Alanine is the signature residue of this site. It recurs along the helices of the target, a GAF domain-containing protein from a Vulcanimicrobiota bacterium, and because its side chain is a single methyl group, it leaves shallow nonpolar patches between the longer, often charged residues nearby. The binder is a nanobody of 113 residues, numbered sequentially along the chain rather than by an antibody scheme. All structures and binding outcomes described here come from computational prediction, not from measurement.

The target sequence is: MSNAVMRALAQAVDTEAPREERARAAAAIVRDARSYRWVGIYDVGDEEIVAIGHSGATPPMHERFAVEHGLSGEAVRTRATVVASTGSEAIVPILGAESAIVIGTLDVENDRIDAFTGDDLAFLEECAAVLRPLYD

The starting nanobody sequence is: DVQLVESGGGLVQPGGSLRLSCAASESIFSSELMAWYRQGPGEQRELVAVIFSNGMKLYADSVKGRFTISRDNAKNMVYLLMSNLRPEDTAVYYCNRFFQEPWGQGTQVTVSS

A model of the two together, with the target as the first chain:
């Protein structure tokens, strides 16, 4: 199952389609694979973080926000996965291939407190690595 | 509760074509993606093609260029048009959302001279 998910994800980011469509497809694969409530994929720029695409019932709360804002800002500063204190949201940084610079985030929400196991975080970090070509 | 019905399989010669159909319940069809899978004798079920609600399509390397996935949102139907069939395409074919219960009965495709 995990190998099939990663292959589908790699194909989605590498296909001939607009970047936003590729991001929505990738978010849908991640969300559907583990039945997460909501998945979003973001660009991290010098000053702002901007949503590329999502999967889930609602749009992102903020489509564009300051790079230092909230949990996303913490993930950028630390270059590491951040889980909300409730355990209901995880922000996974996407790193540049040749640098440790955060170029994007994979944002995941669930419906319950303490929703992310170590296995979930390992899975999401693998997904984040596979997503890198979306930023080429 | 019948949630997935695959049909259109059969016996076909190498080089032949078949069109598979999948009738899905509204709850399954409303997923962000639908996919076709296949399972040969004694093998694990493998992904063949994916179609997303936005119309984007993905294919396994073994079928790329020969198979086409499509969907009809008005009828909650998913299709797999298979062309230039080879003996290694012999399998039971299933449709579903991404690797989740429940599964349908599948439809047998046999490619044999």
């Amino acid at each position: 199952m995990s190998n099939a998910v990663m292959r589908a994800l790699a194909q989605a980011v590498d296909t001939e389609a607009p970047r936003e469509e590729r991001a929505r497809a990738a978010a849908a694969i991640v969300r559907d694979a583990r039945s997460y409530r909501w998945v979003g994929i973001y660009d991290v720029g010098d000053e702002e973080i901007v949503a590329i695409g999502h999967s889930g019932a609602t749009p992102p709360m903020h489509e564009r926000f300051a790079v230092e804002h909230g949990l996303s800002g913490e993930a950028v500063r630390t270059r590491a996965t951040v889980v909300a204190s409730t355990g209901s949201e995880a922000i996974v940084p996407i790193l540049g291939a040749e640098s440790a610079i955060v170029i994007g985030t994979l944002d995941v929400e669930n419906d319950r407190i303490d929703a992310f196991t170590g296995d979930d975080l390992a899975f999401l970090e693998e997904c984040a690595a596979v997503l890198r070509p979306l930023y080429d | 509760d019948v949630q997935l019905v695959e049909s259109g399989g059969g016996l076909v010669q190498p080089g032949g074509s078949l069109r598979l159909s999948c009738a899905a319940s509204e709850s399954i069809f409303s997923s962000e993606l639908m996919a076709w899978y296949r399972q040969g004798p004694g093998e694990q079920r493998e992904l063949v093609a994916v179609i997303f609600s936005n119309g984007m399509k993905l294919y396994a390397d073994s079928v790329k260029g020969r198979f086409t996935i499509s969907r009809d949102n008005a009828k909650n139907m998913v299709y797999l048009l298979m062309s230039n069939l080879r003996p290694e395409d012999t399998a039971v074919y299933y449709c579903n959302r991404f690797f989740q219960e429940p599964w349908g009965q599948g439809t047998q495709v046999t490619v044999s001279s």

In each round, a script mutates the best design so far, called the reference, and the variant is compared with it. The first reference is the starting nanobody, which cannot be placed on the target with confidence.

Round 1 tests Asn54→Tyr in the binder's CDR2, and the change seems to help predicted binding. The nanobody now takes up a defined position, with Tyr54 lying against the target's Arg24 and forming a hydrogen bond to the backbone of its Ala25. An aromatic ring offers a long arginine side chain a broad face that asparagine lacks, which may be what settles the complex. This variant becomes the reference.

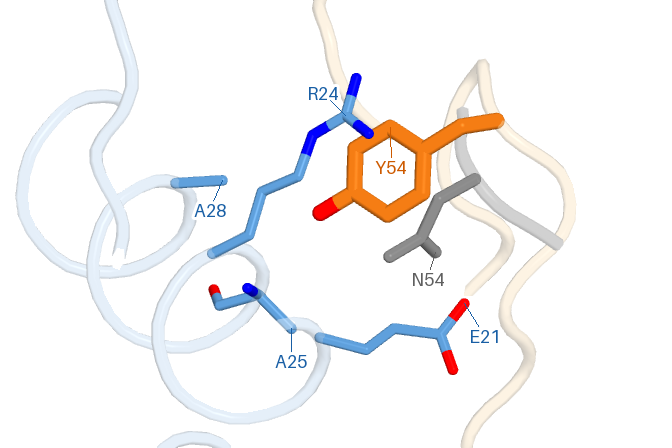
Asn54→Tyr beside the target's Glu21, Arg24, Ala25 and Ala28, with the old side chain in gray, the new one in orange and target residues in blue. Each close-up shows one of several predicted models, with close polar atoms joined by dashes; the discussion ignores those that don't recur across predictions.

Round 2 tries Met56→Leu, also in CDR2, and the predicted outcome for engagement of the target is essentially no change. Methionine touches the target's Thr15 and Ala25, whereas the shorter leucine reaches only Thr15. Both are nonpolar, and the extra reach apparently counts for little. The reference keeps Met56.

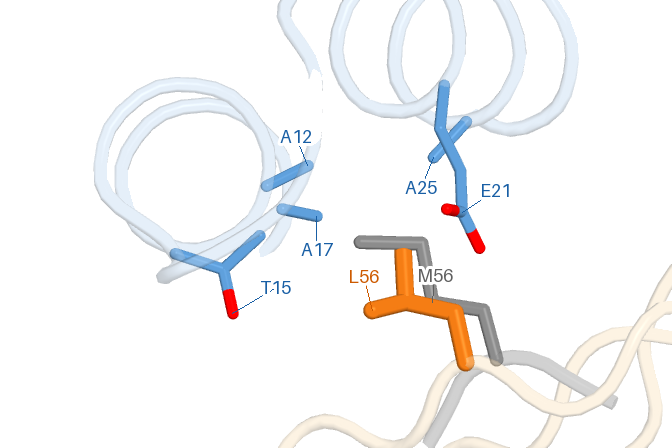
Met56→Leu with the target's Ala12, Thr15, Ala17, Glu21 and Ala25.

Round 3 moves to CDR1, where Leu33→Val leaves the binder's modelled hold on the target looser than that of the reference. Leu33 rests against the target's Ile29, and with valine the nanobody no longer has a reliable placement. Valine is just as suited to a nonpolar neighbor but is a carbon shorter, so it may fall short of the isoleucine. Leu33 stays.

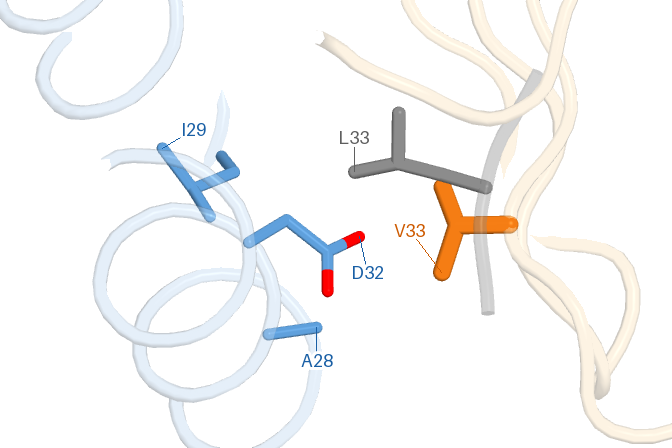
Leu33→Val with the target's Ala28, Ile29 and Asp32.

Round 4 combines Met56→Tyr/Leu58→His in CDR2, and the pair seems to hurt predicted binding badly. In the reference, Met56 meets the target's Thr15 and Ala25 while Leu58 covers its Ala12; the variant has no dependable binding position. Rigid rings with polar groups may fit poorly over such small side chains, but the loss cannot be assigned to either mutation alone. Neither is kept.

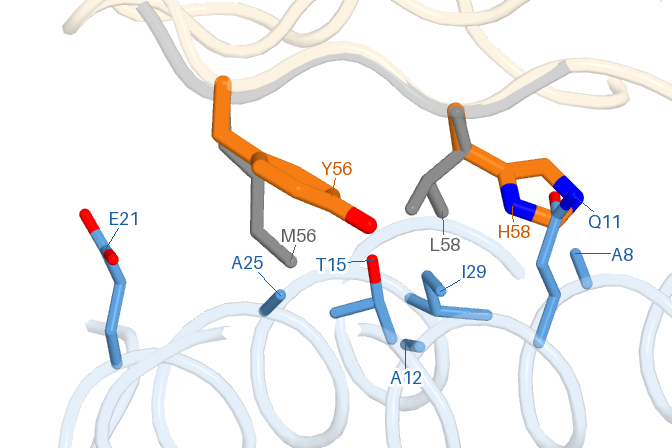
Met56→Tyr/Leu58→His laid onto the earlier design's pose, near the target's Ala12, Thr15, Glu21 and Ala25.

Round 5 pairs Phe52→Trp/Tyr54→Ala, again in CDR2, and the computed outcome for target engagement is a loss. Phe52 lies across the target's Ala25, Ala28 and Ile29, and Tyr54 supplies the contact with Arg24 and the backbone hydrogen bond to Ala25. After both mutations, the arrangement of the complex is uncertain. Tryptophan could crowd the helix, alanine could leave Arg24 uncovered, or both could matter. The reference is unchanged.

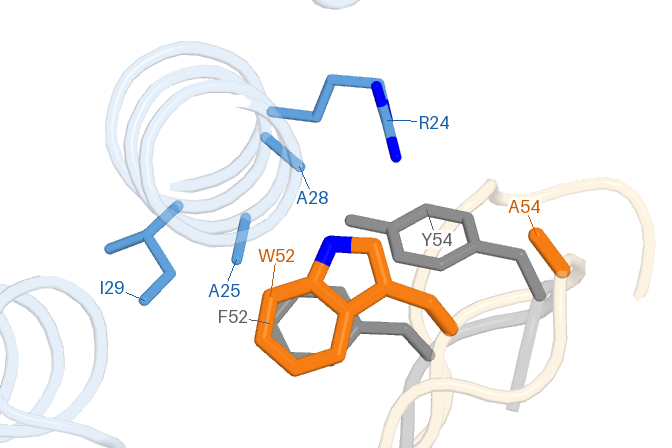
Phe52→Trp/Tyr54→Ala with the target's Arg24, Ala25, Ala28 and Ile29.

In round 6, Phe52→Pro leaves the predicted hold on the target far looser. The phenyl ring that covers the target's Ala25, Ala28 and Ile29 is gone, and no convincing complex emerges. Proline also restricts the backbone and removes an amide hydrogen, so the harm may come from distorting CDR2 rather than from the missing ring. The mutation is discarded.

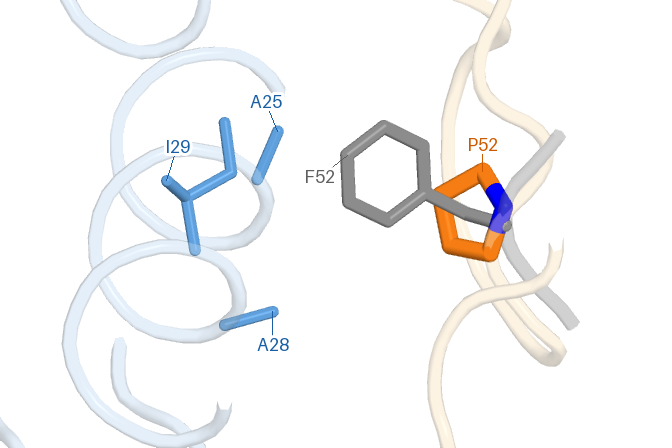
Phe52→Pro with the target's Ala25, Ala28 and Ile29.

Round 7 tests Phe52→Asp, and this change seems to help binding in the prediction. Where phenylalanine spans the target's Ala25, Ala28 and Ile29, aspartate only grazes Ala25. Elsewhere, the binder's Met56 gains contact with the target's Glu21, and Phe99 in CDR3 gains contact with the target's Val5, while Tyr54 loses its hydrogen bond to the Ala25 backbone.

The local contacts do not explain the gain. One possibility is that a small side chain, free of proline's backbone constraint, lets the nanobody settle differently against the helices. A residue can touch a good deal of the target without being the best choice for its position. Asp52 joins Tyr54 in the new reference.

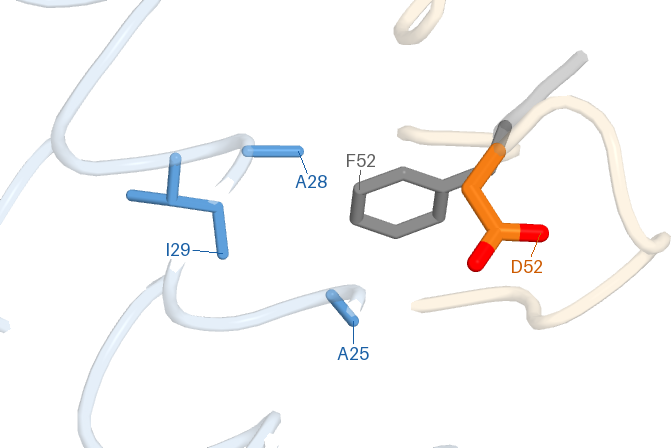
Phe52→Asp with the target's Ala25, Ala28 and Ile29.

Round 8 returns to Met56→Leu on this new background, and the expected outcome for engagement is no real change. Met56 now touches the target's Thr15, Glu21, Arg22 and Ala25, and leucine retains only Thr15 and Glu21. As in round 2, the contacts that depend on methionine's length appear dispensable. The reference stays as it is.

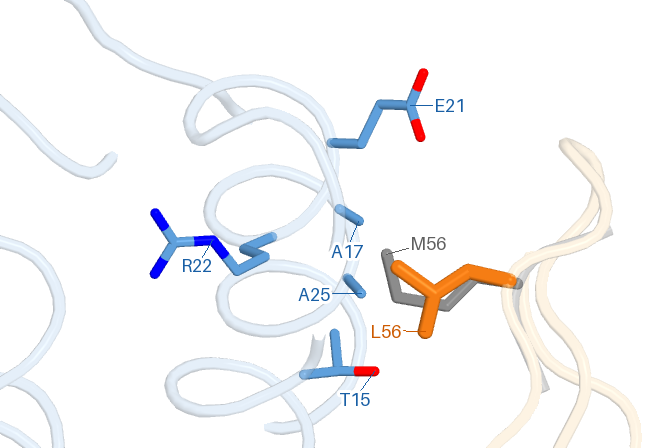
Met56→Leu with the target's Thr15, Ala17, Glu21, Arg22 and Ala25.

In round 9, Glu32→Asp in CDR1 leaves the computed hold looser than the reference's. Glu32 lies against the target's Ala28 and forms a hydrogen bond to its Ser55. Aspartate keeps both interactions and adds a salt bridge with the target's Arg31, but the binder's Met56 loses touch with Ala25. The shorter acid may need the nanobody to shift to reach its partners, and an exposed salt bridge often yields little because it competes with water. Glu32 is retained.

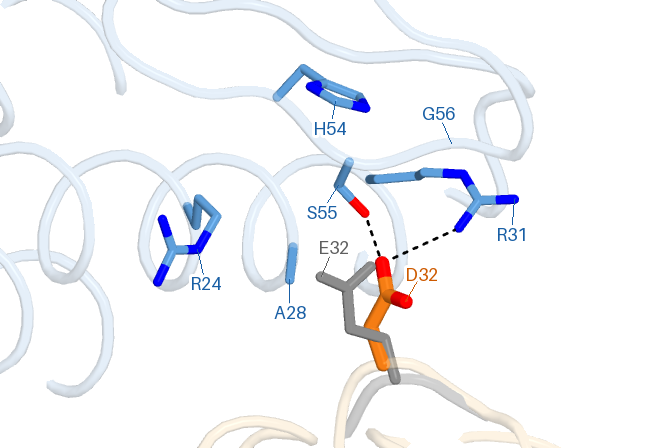
Glu32→Asp with the target's Arg24, Ala28, Arg31 and Ser55.

Round 10 tries Leu58→Val, a change that seems to hurt modelled binding. Both side chains contact the target's Gln11 and Ala12, so the identity of the partners does not account for the drop. Valine is shorter and branches closer to the backbone, and it may cover the same patch less snugly. Leu58 remains.

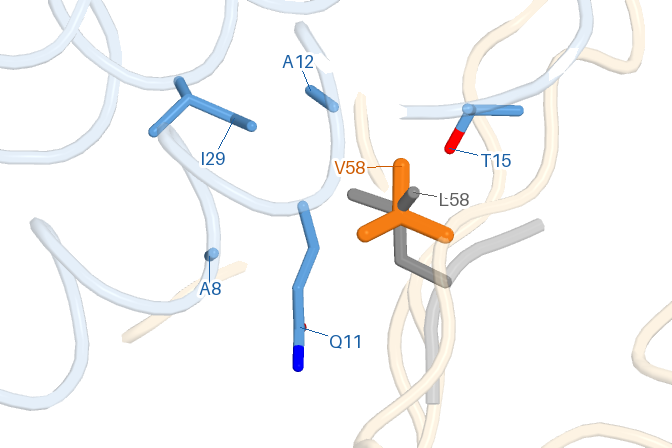
Leu58→Val with the target's Ala8, Gln11, Ala12, Thr15 and Ile29.

Round 11 makes Ser31→Leu in CDR1, and the predicted outcome for engagement is about the same as before. Serine only brushes the target's Asp32, and leucine finds no consistent partner. Phe98 in the binder's CDR3 also loses its contact with the target's Ala33, at no evident cost. Position 31 appears to lie at the rim, where added nonpolar surface has nothing to cover. The reference keeps serine.

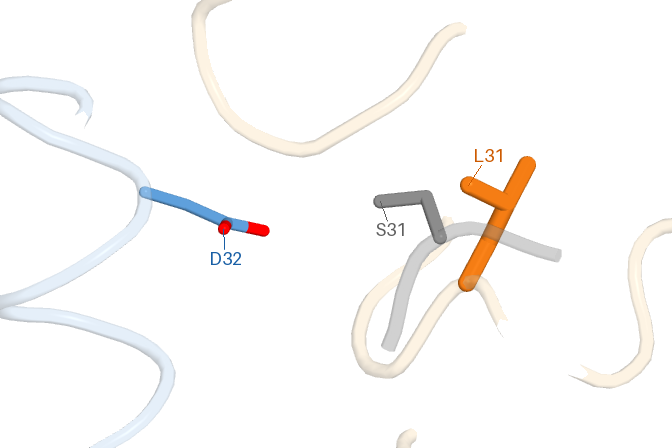
Ser31→Leu with the target's Asp32.

In round 12, Tyr54→Thr leaves the expected hold on the target much looser. Tyr54 rests on the target's Arg24, and with threonine the nanobody can no longer be positioned with any assurance. Threonine has a hydroxyl group but neither the reach nor the flat face of tyrosine. The variants with asparagine or alanine here also lack a defined placement, which suggests that the ring matters. Tyr54 stays.

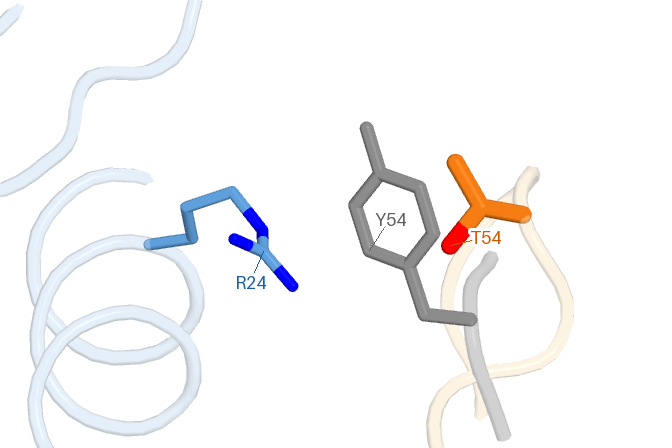
Tyr54→Thr with the target's Arg24.

Round 13 combines Lys57→Tyr/Leu58→His in CDR2, and the double change seems to hurt predicted binding severely. In the reference, Lys57 makes only glancing contact with the target's Gln11, while Leu58 sits on Gln11 and Ala12. The variant has no trustworthy binding position. Histidine at 58 is shared with the large loss in round 4, so a polar ring on this patch is a reasonable suspect, though it is not tested alone. Both mutations are dropped.

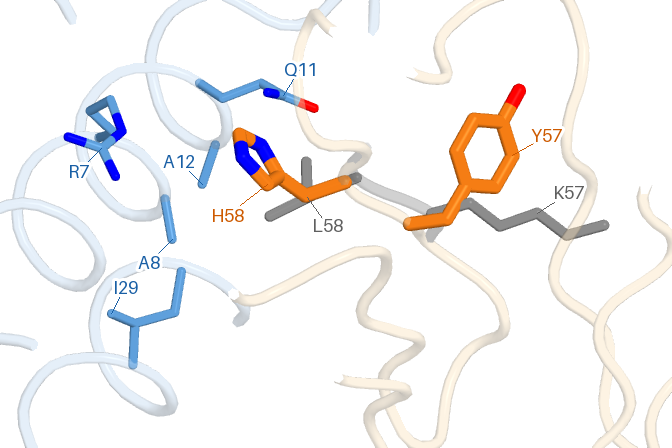
Lys57→Tyr/Leu58→His laid onto the earlier design's pose, near the target's Arg7, Ala8, Gln11 and Ala12.

Round 14 pairs Tyr54→Phe/Tyr59→Lys in CDR2, and the modelled outcome for engagement is a loss. Phe54 still lies against the target's Arg24, and residue 59 still forms a hydrogen bond to the target's Gln11 through its own backbone. That the complex stays defined fits the idea that an aromatic ring suits position 54. These contacts do not explain the decline, which could stem from the missing hydroxyl at 54, the lysine at 59, or both. The reference keeps both tyrosines.

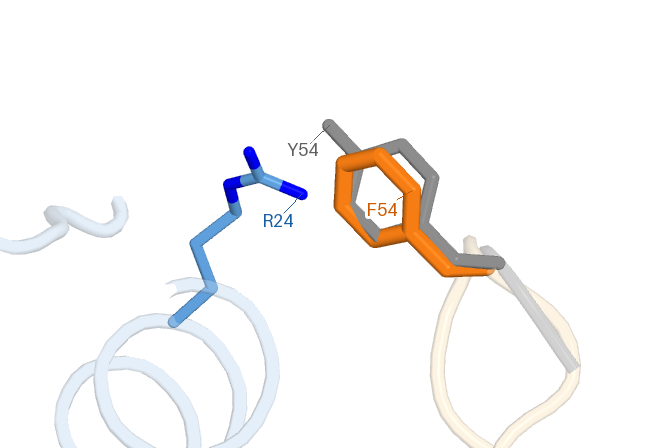
The Tyr54→Phe mutation with the target's Arg24.

In round 15, Met56→Leu/Tyr59→His leaves the predicted hold on the target tighter. Leu56 keeps the target's Thr15 and Glu21 while giving up Arg22 and Ala25, and His59 preserves the backbone hydrogen bond to the target's Gln11. The binder's Leu58 now also reaches Thr15, and its Gln100 loses a hydrogen bond to the backbone of the target's Asp32.

Met56→Leu alone makes no difference on this same reference in round 8, so the gain appears to need His59, either by itself or together with Leu56. Since the hydrogen bond at 59 does not use the side chain, the effect may be indirect, perhaps a small adjustment of CDR2 that seats Leu58 more fully. Both mutations enter the reference.

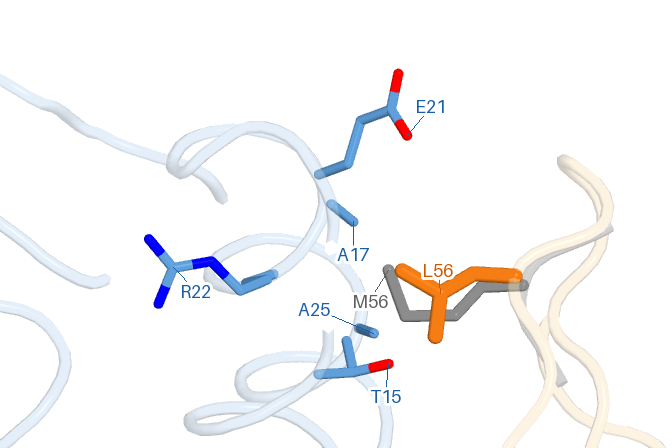
The Met56→Leu mutation with the target's Thr15, Ala17, Glu21, Arg22 and Ala25.

Round 16 tests Leu33→Arg, and the change seems to hurt computed binding greatly. Leu33 now nestles against the target's Ala28 and Ile29, and with arginine the nanobody loses its defined placement. A long, charged side chain is probably hard to bury on this nonpolar patch. Together with the valine result, this suggests that position 33 needs both leucine's size and its hydrophobicity. The mutation is not kept.

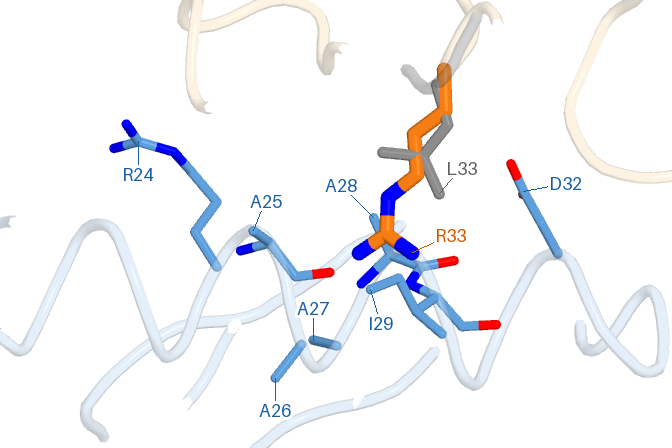
Leu33→Arg laid onto the earlier design's pose, near the target's Arg24, Ala25, Ala28, Ile29 and Asp32.

The best design overall is the reference from round 15, which carries Phe52→Asp/Asn54→Tyr/Met56→Leu/Tyr59→His. It is predicted to bind far better than the starting nanobody, although its modelled interface is only moderately confident.

Its sequence is: DVQLVESGGGLVQPGGSLRLSCAASESIFSSELMAWYRQGPGEQRELVAVIDSYGLKLHADSVKGRFTISRDNAKNMVYLLMSNLRPEDTAVYYCNRFFQEPWGQGTQVTVSS

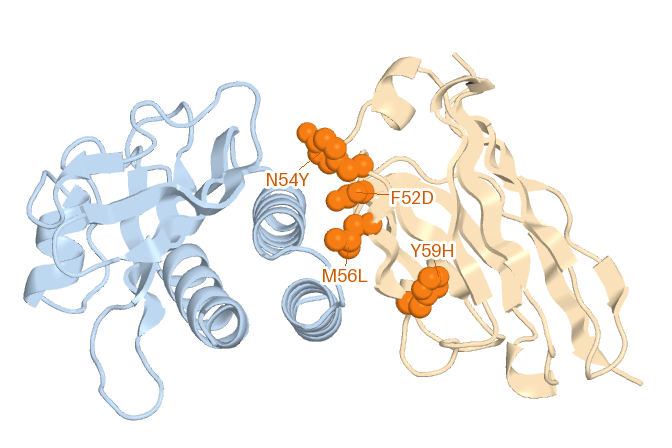
The whole final complex, with the target in pale blue, the binder in pale orange and the side chains that differ from the start as orange spheres.

Against this target, the predictions favor well-fitted nonpolar side chains over the alanine-rich helices, with an aromatic ring beside them. The binder's Tyr54 supplies that ring against the target's Arg24. Leu33 covers the target's Ala28 and Ile29, and Leu58 covers its Gln11, Ala12 and Thr15. In CDR3, Phe98 lies on the target's Val5, Ala8, Ile29 and Asp32, and Phe99 on its Met1, Ala4 and Val5, though neither phenylalanine is tested by mutation.

Around this core, the predictions prefer glutamate to aspartate at binder position 32, which reaches the target's Ser55, and aspartate to phenylalanine at 52. Position 56 accepts methionine or leucine against the target's Thr15 and Glu21. Position 59 bonds to the target's Gln11 through its backbone and does best as histidine, tested alongside Leu56, while leucine at 31 adds nothing. The predictions advise against shortening either Leu33 or Leu58 to valine, placing arginine at 33 or proline at 52, and removing the ring at 54. With less certainty, because it is only tried in combination, they also disfavor histidine at 58.